# Reshaping a minibinder for ribonuclease P protein

The target is the ribonuclease P protein component from Alphaproteobacteria.

Target sequence: MKIIPSRAGFLAARSKGEKALARGLVIQAVTRDSDEWRIGLTATKKIGNAVTRNRARRRMRALARDHLSPLAKNGMDYVLIARHDTATANWQDMAKGLQKAIRYLHRTIANGTNPNVKPDAKPNIKPIADSQSQDQS

Starting minibinder: DEEYDEEEEEYFDKLIKSIDALEKVAKKVGEEGEDFLQELISELRKEAEDPDEWFAAIELIGSNDYKDFEEFAKAANAVIKILKKKKKKKQ

Predicted starting complex, target first:
């Protein structure tokens, strides 16, 4: 399990990466020209004191080893971003959420990594009816 | 080499705050709201021009109360339409 070693890797995930939500986590994923995958962990001071941040990092590291690694694809950088509850959230919920989010990110990146093809897939969002009865349907 | 500068920390803080607010309202409308979150976040990102616009869109949706999933989805779709119109009006 290789670590993102530099600010440039984190900035690339931030600017170009796809993002997903999971229990206790925000996850970024971005392609990189490489035959390896890498992991970055982020726990800002806003999520808590040093004890909380260190626990969050330990939990994210374990999630990456046990649940991301089996799904990770070479040529990908992943960033796990701690949330306010990363240190305390239910472990099984975090693990299931991570796996679901990684599969989602891989699907989205495969669809959106071609700059000449705009994703036409509409989100699974039910249309909102306009209260003024806007009859443009 | 875990250290990151003030700009990166501010970015992550904004991201987490925006996501937390959106998740809170999505949970209140039930499982449909939670199941919808990933697609909503992705669509907003695709239509936003930069991270600040993306955060603002998420915070706008997350700052309102919704009685059910239908109201939540309506607000989300309205924001997506606004972002799409801004992209086209730019050029």
């Amino acid at each position: 399990m290789k670590i993102i070693p530099s600010r440039a890797g984190f900035l690339a995930a931030r600017s170009k990466g796809e993002k997903a939500l999971a229990r206790g986590l925000v996850i970024q994923a971005v392609t990189r020209d490489s035959d390896e995958w890498r992991i970055g962990l982020t726990a800002t001071k806003k999520i808590g004191n040093a004890v909380t941040r260190n626990r969050a990092r330990r939990r994210m590291r374990a999630l990456a080893r046990d649940h991301l690694s089996p799904l990770a694809k070479n040529g990908m950088d992943y960033v796990l971003i701690a949330r306010h509850d990363t240190a305390t959230a239910n472990w099984q919920d975090m693990a299931k959420g991570l796996q679901k989010a990684i599969r989602y990110l891989h699907r989205t990146i495969a669809n959106g990594t071609n700059p000449n093809v705009k994703p036409d897939a509409k989100p699974n969002i039910k249309p909102i009816a306009d209260s003024q009865s806007q009859d443009q349907s | 080499d875990e250290e990151y500068d003030e700009e990166e920390e501010e970015y992550f803080d904004k991201l987490i705050k925006s996501i937390d607010a959106l998740e809170k309202v999505a949970k209140k409308v039930g499982e449909e709201g939670e199941d919808f979150l990933q697609e909503l976040i992705s669509e907003l990102r695709k239509e936003a021009e930069d991270p600040d616009e993306w955060f603002a869109a998420i915070e706008l949706i997350g700052s309102n109360d919704y009685k059910d999933f239908e109201e939540f989805a309506k607000a989300a779709n309205a924001v997506i339409k606004i972002l799409k119109k801004k992209k086209k009006k730019k050029q």

Every structure here is computed rather than measured, so read each effect on binding as a prediction.

## 1. Glu9 to Arg and Ala75 to Leu

The first variant, Glu9 to Arg with Ala75 to Leu, brings essentially no predicted change in binding from the starting design. In the binder's first helix, Glu9 rests against target Thr44 and hydrogen bonds to the backbone of target Lys45. Arg9 keeps neither contact, and position 75 in helix 4 has no lasting partner on the target before or after.

The binder also shifts, gaining a hydrogen bond to target Glu18 and losing another to target Gly17, so gains and losses may cancel. The starting design remains the parent, the best design so far and the base for the next variant.

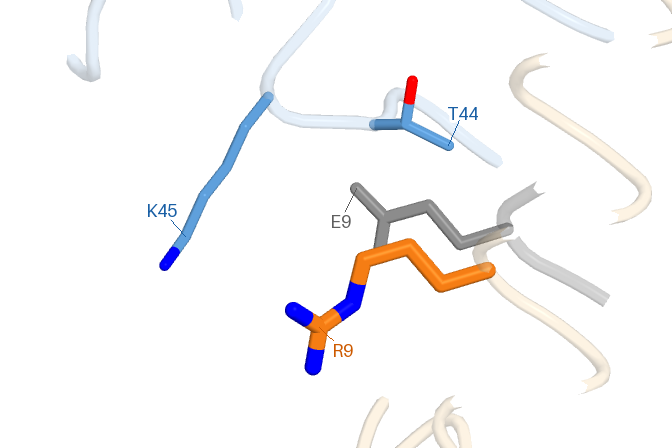
Binder Glu9 to Arg beside target Thr44 and Lys45, with the old side chain gray, the new one orange and target residues blue. Each close-up shows one of several predicted models, with close polar atoms joined by dashes; the description keeps to bonds found in a majority of the models.

## 2. Glu7 to Asn and Leu37 to Asn

Following Glu7 to Asn and Leu37 to Asn, predicted binding is sharply reduced. In the parent, Glu7 in helix 1 only grazes target Arg14, while Leu37 in helix 2 lies against target Leu21. The variant cannot be placed reliably on the target. Spoiling a hydrophobic contact with a polar amide is a plausible cause, though either mutation could contribute.

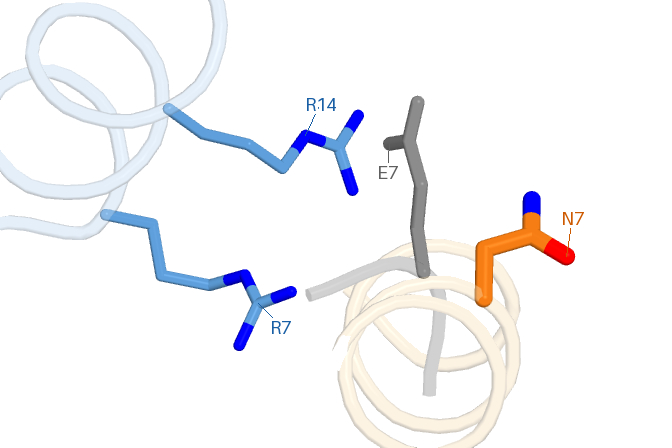
Binder Glu7 to Asn, with target Arg7 and Arg14.

## 3. Gln38 to Met

After Gln38 to Met, the predicted affinity is lower. Binder Gln38, in helix 2, nestles among target Ala20, Leu21 and Tyr104. Its side chain hydrogen bonds to the backbone of that leucine, and its own backbone bonds to the tyrosine.

With methionine, no dependable binding arrangement emerges. It is similar in size to glutamine but lacks the amide, which suggests that filling this space is not enough.

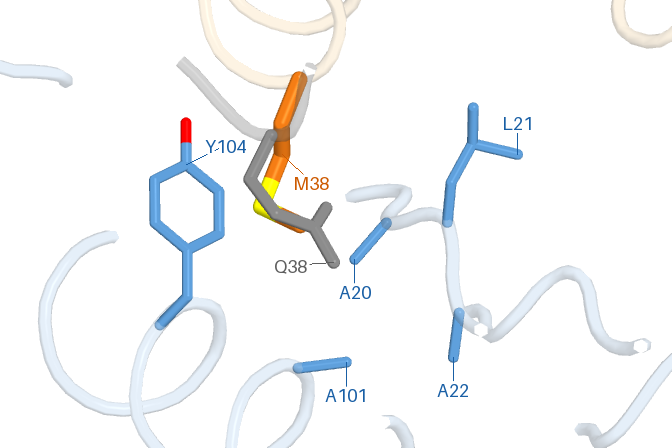
Binder Gln38 to Met among target Ala20, Leu21 and Tyr104.

## 4. Phe12 to Tyr and Gln38 to Asn

Together, Phe12 to Tyr and Gln38 to Asn make the modeled binder stickier toward the target, and this variant becomes the parent. Binder Tyr12, in helix 1, keeps the ring's contacts with target Thr42, Thr44 and Ile81 and also reaches target Arg14. Binder Asn38 preserves the packing and hydrogen bonds of glutamine on a shorter side chain, which fits the idea that the amide matters.

Nearby, binder Ser42 gains a hydrogen bond to target Glu18. Neither mutation is tested alone, so the credit belongs to the pair.

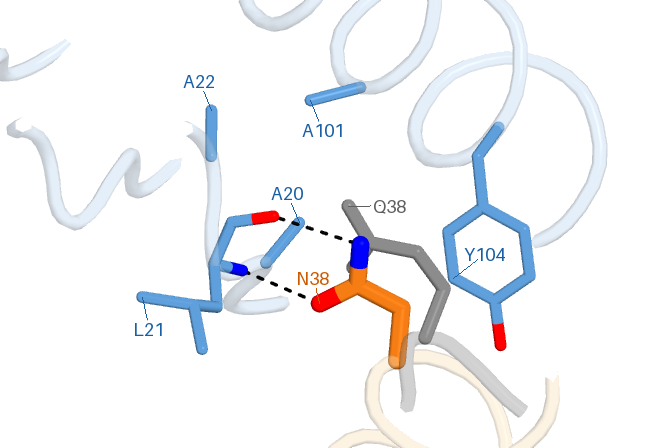
Binder Gln38 to Asn among target Ala20, Leu21 and Tyr104.

## 5. Asn38 to Phe and Glu39 to Tyr

Computationally, the binder carrying Asn38 to Phe and Glu39 to Tyr binds less well than the parent. In a shifted pose, binder Phe38 meets target Leu21, Lys100 and Ala101, but the hydrogen bonds at this position are gone. Its neighbor at 39 trades target Asn124 for Lys118, Pro119 and Lys126, and binder Tyr12 leaves target Arg14. The new aromatic packing apparently does not repay those losses.

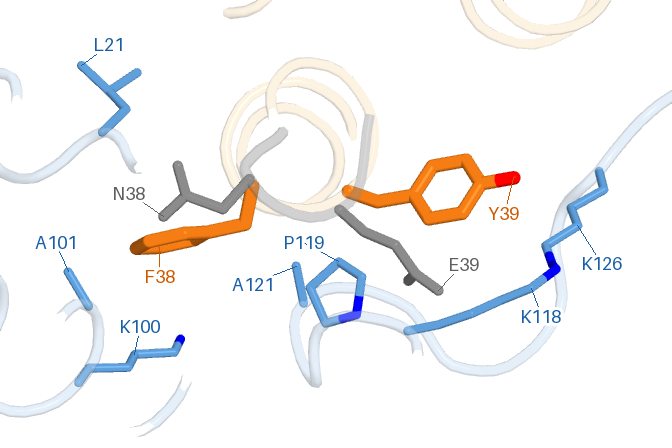
Binder Asn38 to Phe and Glu39 to Tyr, with target Leu21, Lys100, Lys118 and Pro119.

## 6. Glu3 to Gln and Glu9 to Leu

Glu3 to Gln with Glu9 to Leu is a predicted step back from the parent. Gln3, in the binder's opening loop, gains only glancing contact with target Arg7 and Phe10. Binder Leu9 merely brushes target Thr44, and its side chain cannot hydrogen bond to the backbone of target Lys45.

Although binder Tyr4 picks up target Phe10, binder Tyr11 loses its bond to target Gln28, and binder Tyr12 comes away from target Arg14 and Thr44. Since Glu9 was replaced without net cost in variant 1, this wider loosening may matter more than its own lost bond.

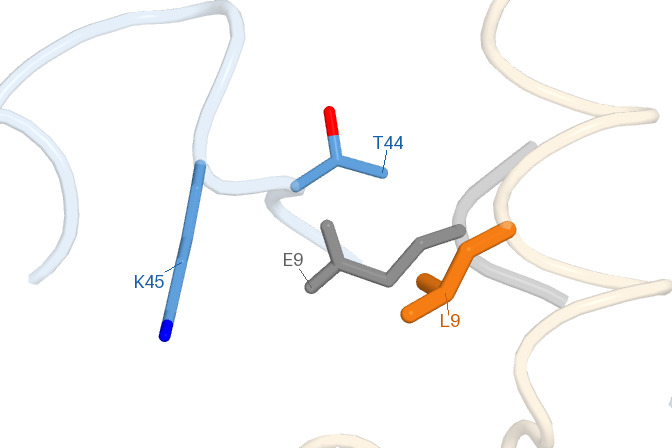
Binder Glu9 to Leu beside target Thr44 and Lys45.

## 7. Glu23 to Lys and Asn38 to Arg

Following Glu23 to Lys and Asn38 to Arg, computed binding is greatly reduced, and the binder has no trustworthy placement. In the parent, Glu23 in helix 1 touches target Leu21 and forms a salt bridge with target Arg83. Lysine would turn that attraction into repulsion, while arginine at binder position 38 would replace a compact amide with a long cation. Either could be responsible.

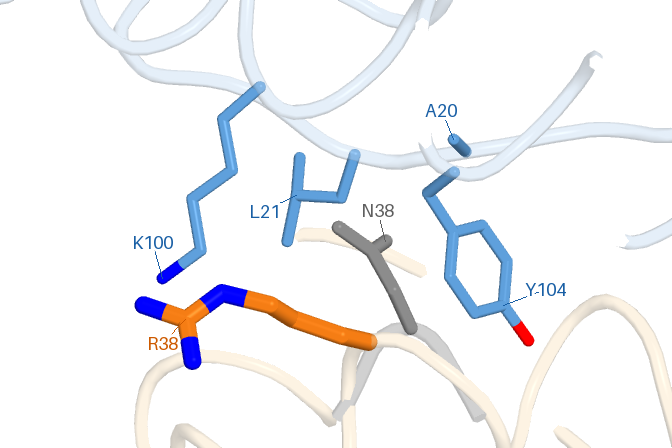
Binder Asn38 to Arg, overlaid on the parent's pose, with target Ala20, Leu21, Lys100 and Tyr104.

## 8. Asn38 to Phe and Glu43 to Arg

After Asn38 to Phe and Glu43 to Arg, affinity is expected to be lower. Binder Phe38 sits against target Leu21, Lys100 and Tyr104, again without asparagine's hydrogen bonds, and binder Tyr12 again loses target Arg14. Farther along helix 2, Arg43 skims target Tyr104 and the stretch around Pro119, where glutamate had no stable contact. Phenylalanine has now fared poorly with different partner mutations, making position 38 the likelier cause.

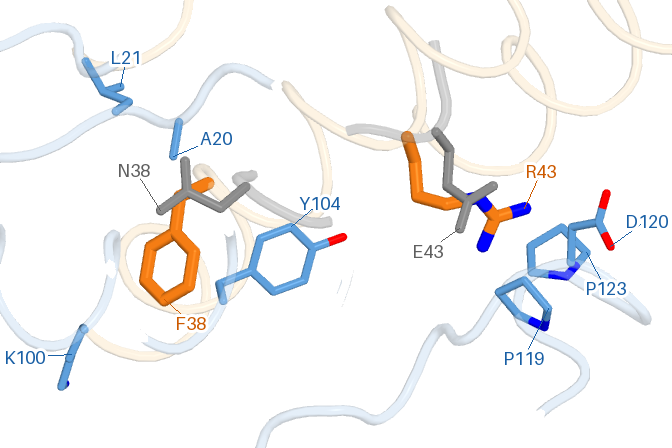
Binder Asn38 to Phe and Glu43 to Arg, with target Leu21, Lys100, Tyr104 and Pro119.

## 9. Asp35 to Glu

Asp35 to Glu leaves the modeled binder about as sticky as before, so the parent stays. This helix 2 position forms a salt bridge with target Lys100 in the starting design, but has no persistent contact in the parent or this variant. Keeping the charge at a loosely engaged site plausibly changes little. Elsewhere, binder Arg45 gains a hydrogen bond to the backbone of target Lys16 as binder Ser42 loses its bond to target Glu18.

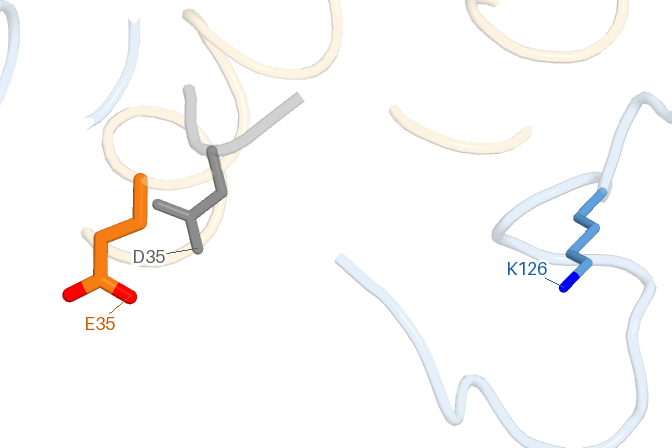
Binder Asp35 to Glu, with target Lys126.

## 10. Asp13 to Gly and Glu23 to Arg

The binder carrying Asp13 to Gly and Glu23 to Arg is computed to bind far less well than the parent, and its position on the target becomes uncertain. Binder Asp13 normally hydrogen bonds to target Thr44 and leans on target Lys46. Glycine removes that side chain and tends to destabilize helices.

Binder Arg23, meanwhile, would put a positive charge opposite target Arg83. Both charge reversals at 23 accompany large losses, although neither is tested alone.

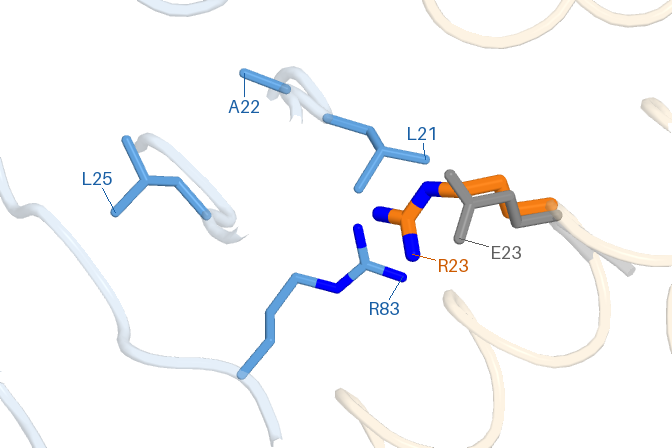
Binder Glu23 to Arg, overlaid on the parent's pose, with target Leu21 and Arg83.

## 11. Tyr4 to Asp and Tyr12 to Arg

Tyr4 to Asp with Tyr12 to Arg is a large predicted regression. The parent's Tyr4 lies against target Thr42 and hydrogen bonds to the backbone of target Leu41, while its Tyr12 covers target Arg14, Thr42, Thr44 and Ile81. The variant finds no convincing fit, probably because charged side chains are poor substitutes for broad rings on this mostly uncharged patch.

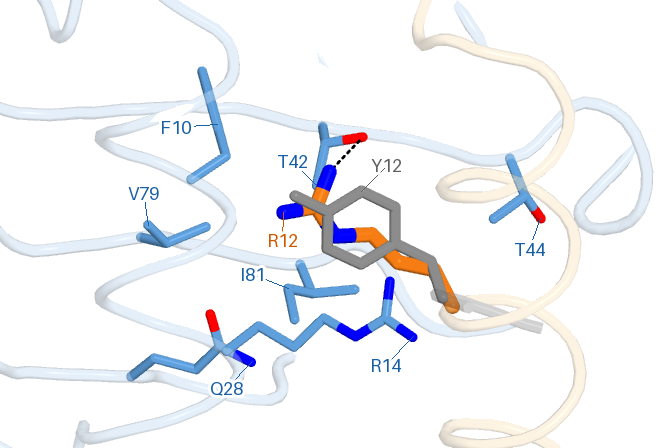
Binder Tyr12 to Arg among target Arg14, Thr42, Thr44 and Ile81.

## 12. Trp54 to Phe

Following Trp54 to Phe, predicted binding is enhanced, and the variant becomes the parent. Either ring, projecting from binder helix 3, rests against target Lys19. With the smaller one the binder repositions: its Leu37 leaves target Leu21, and its Arg45 no longer sits close to the like charge of target Lys19. The gain belongs to this single mutation, and relief of that repulsion is one possible reason.

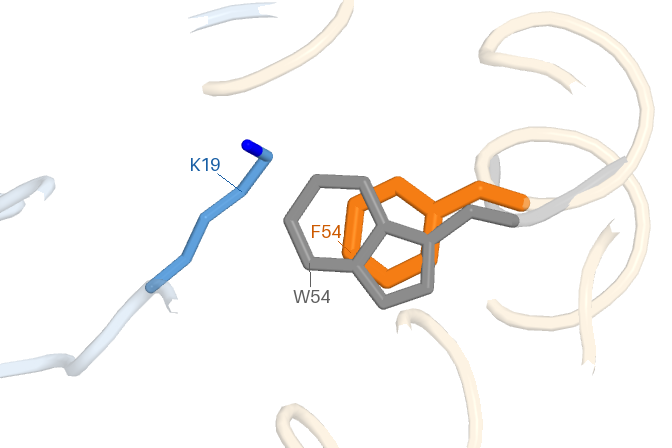
Binder Trp54 to Phe beside target Lys19.

## 13. Ile19 to Phe and Ser42 to His

After Ile19 to Phe and Ser42 to His, the computed affinity is higher, and both mutations carry forward. In binder helix 1, Phe19 retains isoleucine's contacts with target Leu21 and Val26 and extends to target Lys19. In helix 2, His42 keeps serine's hydrogen bond to target Glu18 and adds packing against target Thr108.

The pose adjusts, parting binder Arg45 from its packing against target Glu18, and binder Phe54 from target Lys19. Both larger side chains add contact while preserving what was there, which may explain their joint benefit.

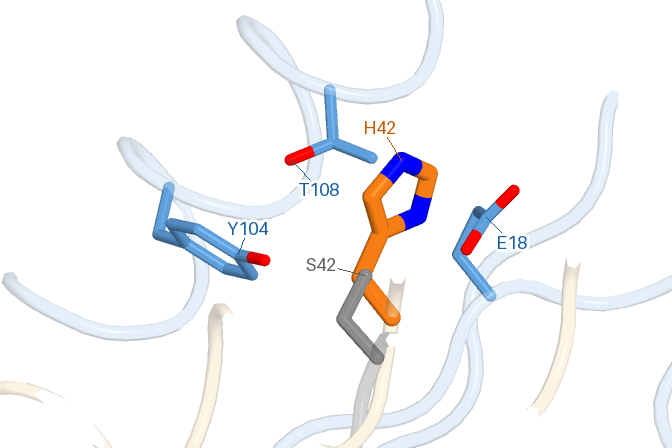
Binder Ser42 to His, with target Glu18, Tyr104 and Thr108.

## 14. Ala73 to Glu

Ala73 to Glu is predicted to make the binder neither noticeably more nor less sticky, and it is not kept. Ala73, in binder helix 4, has only marginal contact with target Ile128, and glutamate has nothing lasting. Although the pose moves, this position seems too peripheral to matter much.

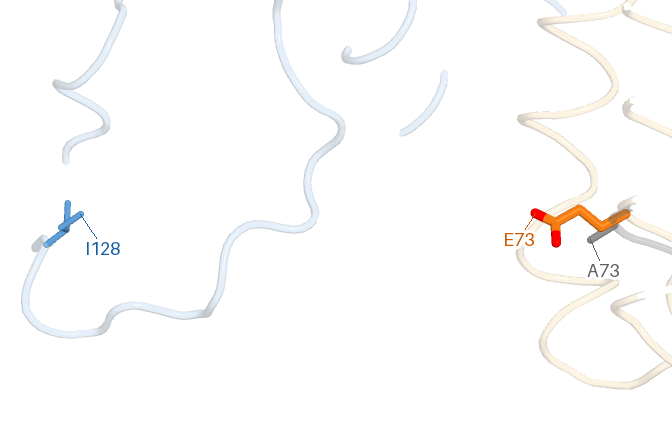
Binder Ala73 to Glu, with target Ile128.

## 15. Glu43 to Arg and Arg45 to Gln

Computationally, the binder carrying Glu43 to Arg and Arg45 to Gln binds better than the parent and replaces it. The parent's Arg45, in helix 2, forms a salt bridge with target Glu18 but is once again close to the positive charge of target Lys19. In a shifted pose, Gln45 gives up the salt bridge, keeps a hydrogen bond to the backbone of target Gly17, and now hydrogen bonds to the lysine while still lying against it.

Exchanging repulsion for a hydrogen bond is the likeliest explanation. Binder position 43 has no sustained target contact either way, but an indirect contribution cannot be excluded.

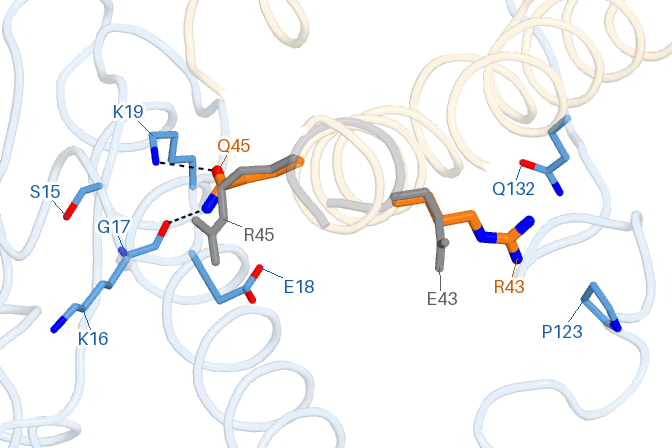
Binder Arg45 to Gln and Glu43 to Arg, with target Gly17, Glu18, Lys19 and Pro123.

## 16. Asp13 to Ser

Asp13 to Ser amounts to no real predicted change, and the parent is retained. The binder shifts, and its Ser13 still touches target Lys46 but lacks aspartate's hydrogen bond to target Thr44. That bond therefore looks dispensable. The loss in variant 10 more likely reflects the charge reversal at 23, glycine's flexibility, or both.

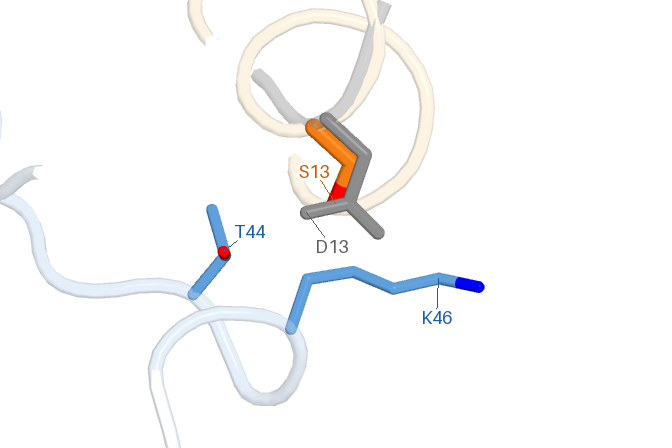
Binder Asp13 to Ser beside target Thr44 and Lys46.

## 17. Ile16 to Val and Ala73 to Glu

Following Ile16 to Val and Ala73 to Glu, modeled binding is essentially unaltered, and neither is adopted. In binder helix 1, Ile16 contacts target Ile81, whereas the smaller valine meets target Arg83. Binder Glu73 loses alanine's faint contact with target Ile125, and binder Asp13 gains packing against target Thr44. These small exchanges appear to balance.

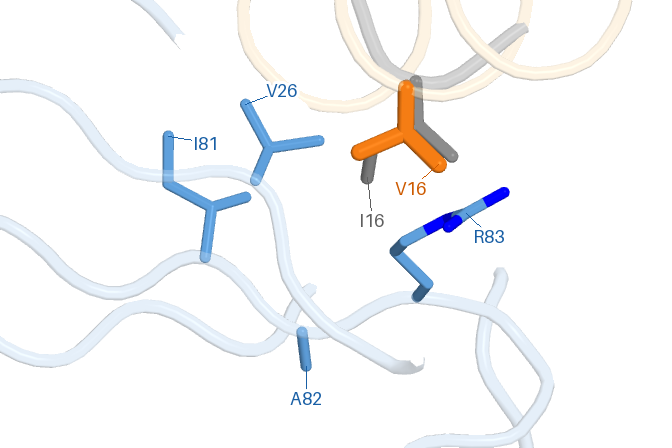
Binder Ile16 to Val, with target Val26, Ile81 and Arg83.

## What this target wants from a binder

The best design overall is variant 15: DEEYDEEEEEYYDKLIKSFDALEKVAKKVGEEGEDFLNELIHRLQKEAEDPDEFFAAIELIGSNDYKDFEEFAKAANAVIKILKKKKKKKQ

It carries Phe12 to Tyr, Ile19 to Phe, Gln38 to Asn, Ser42 to His, Glu43 to Arg, Arg45 to Gln and Trp54 to Phe. Its predicted binding is far better than the starting design's, and its interface is modeled with confidence.

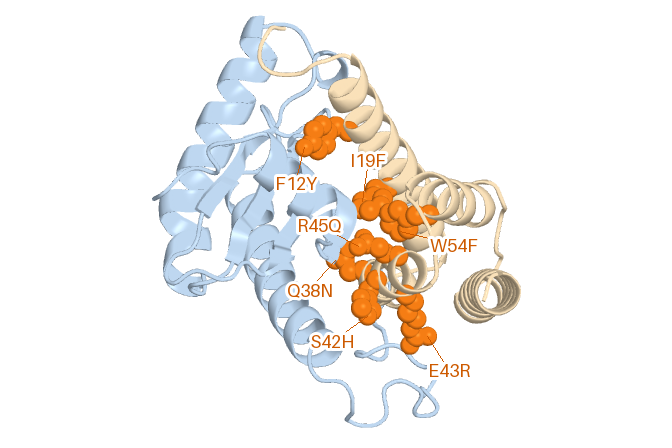
The final complex, with the target pale blue, the binder pale orange and side chains that differ from the start shown as orange spheres.

The predictions favor an interface carried mainly by the binder's first two helices. Along helix 1 and the loop before it, they favor aromatic rings: Tyr4 and Tyr12 around target Thr42, Tyr11 against target Arg14, and Phe19 over target Leu21 and Val26. Binder Asp20 and Glu23 supply acidic partners for target Arg83.

On helix 2, the preference is for polar side chains that both pack and hydrogen bond. That means an amide at 38 for the backbone of target Leu21, histidine at 42 for target Glu18 and Thr108, and neutral glutamine at 45 beside target Lys19. Near the same lysine, phenylalanine is preferred to tryptophan at binder position 54.

The predictions argue against replacing the amide at binder position 38, placing a positive charge at 23, or exchanging the rings at 4 and 12 for charged residues. Changing Glu7 and Leu37 together to asparagine also looks costly, while the substitutions tried at 16, 35, 73 and 75, and serine at 13, make little difference. Many of these lessons rest on paired mutations, so the most direct evidence for a preferred side chain is at positions 38 and 54.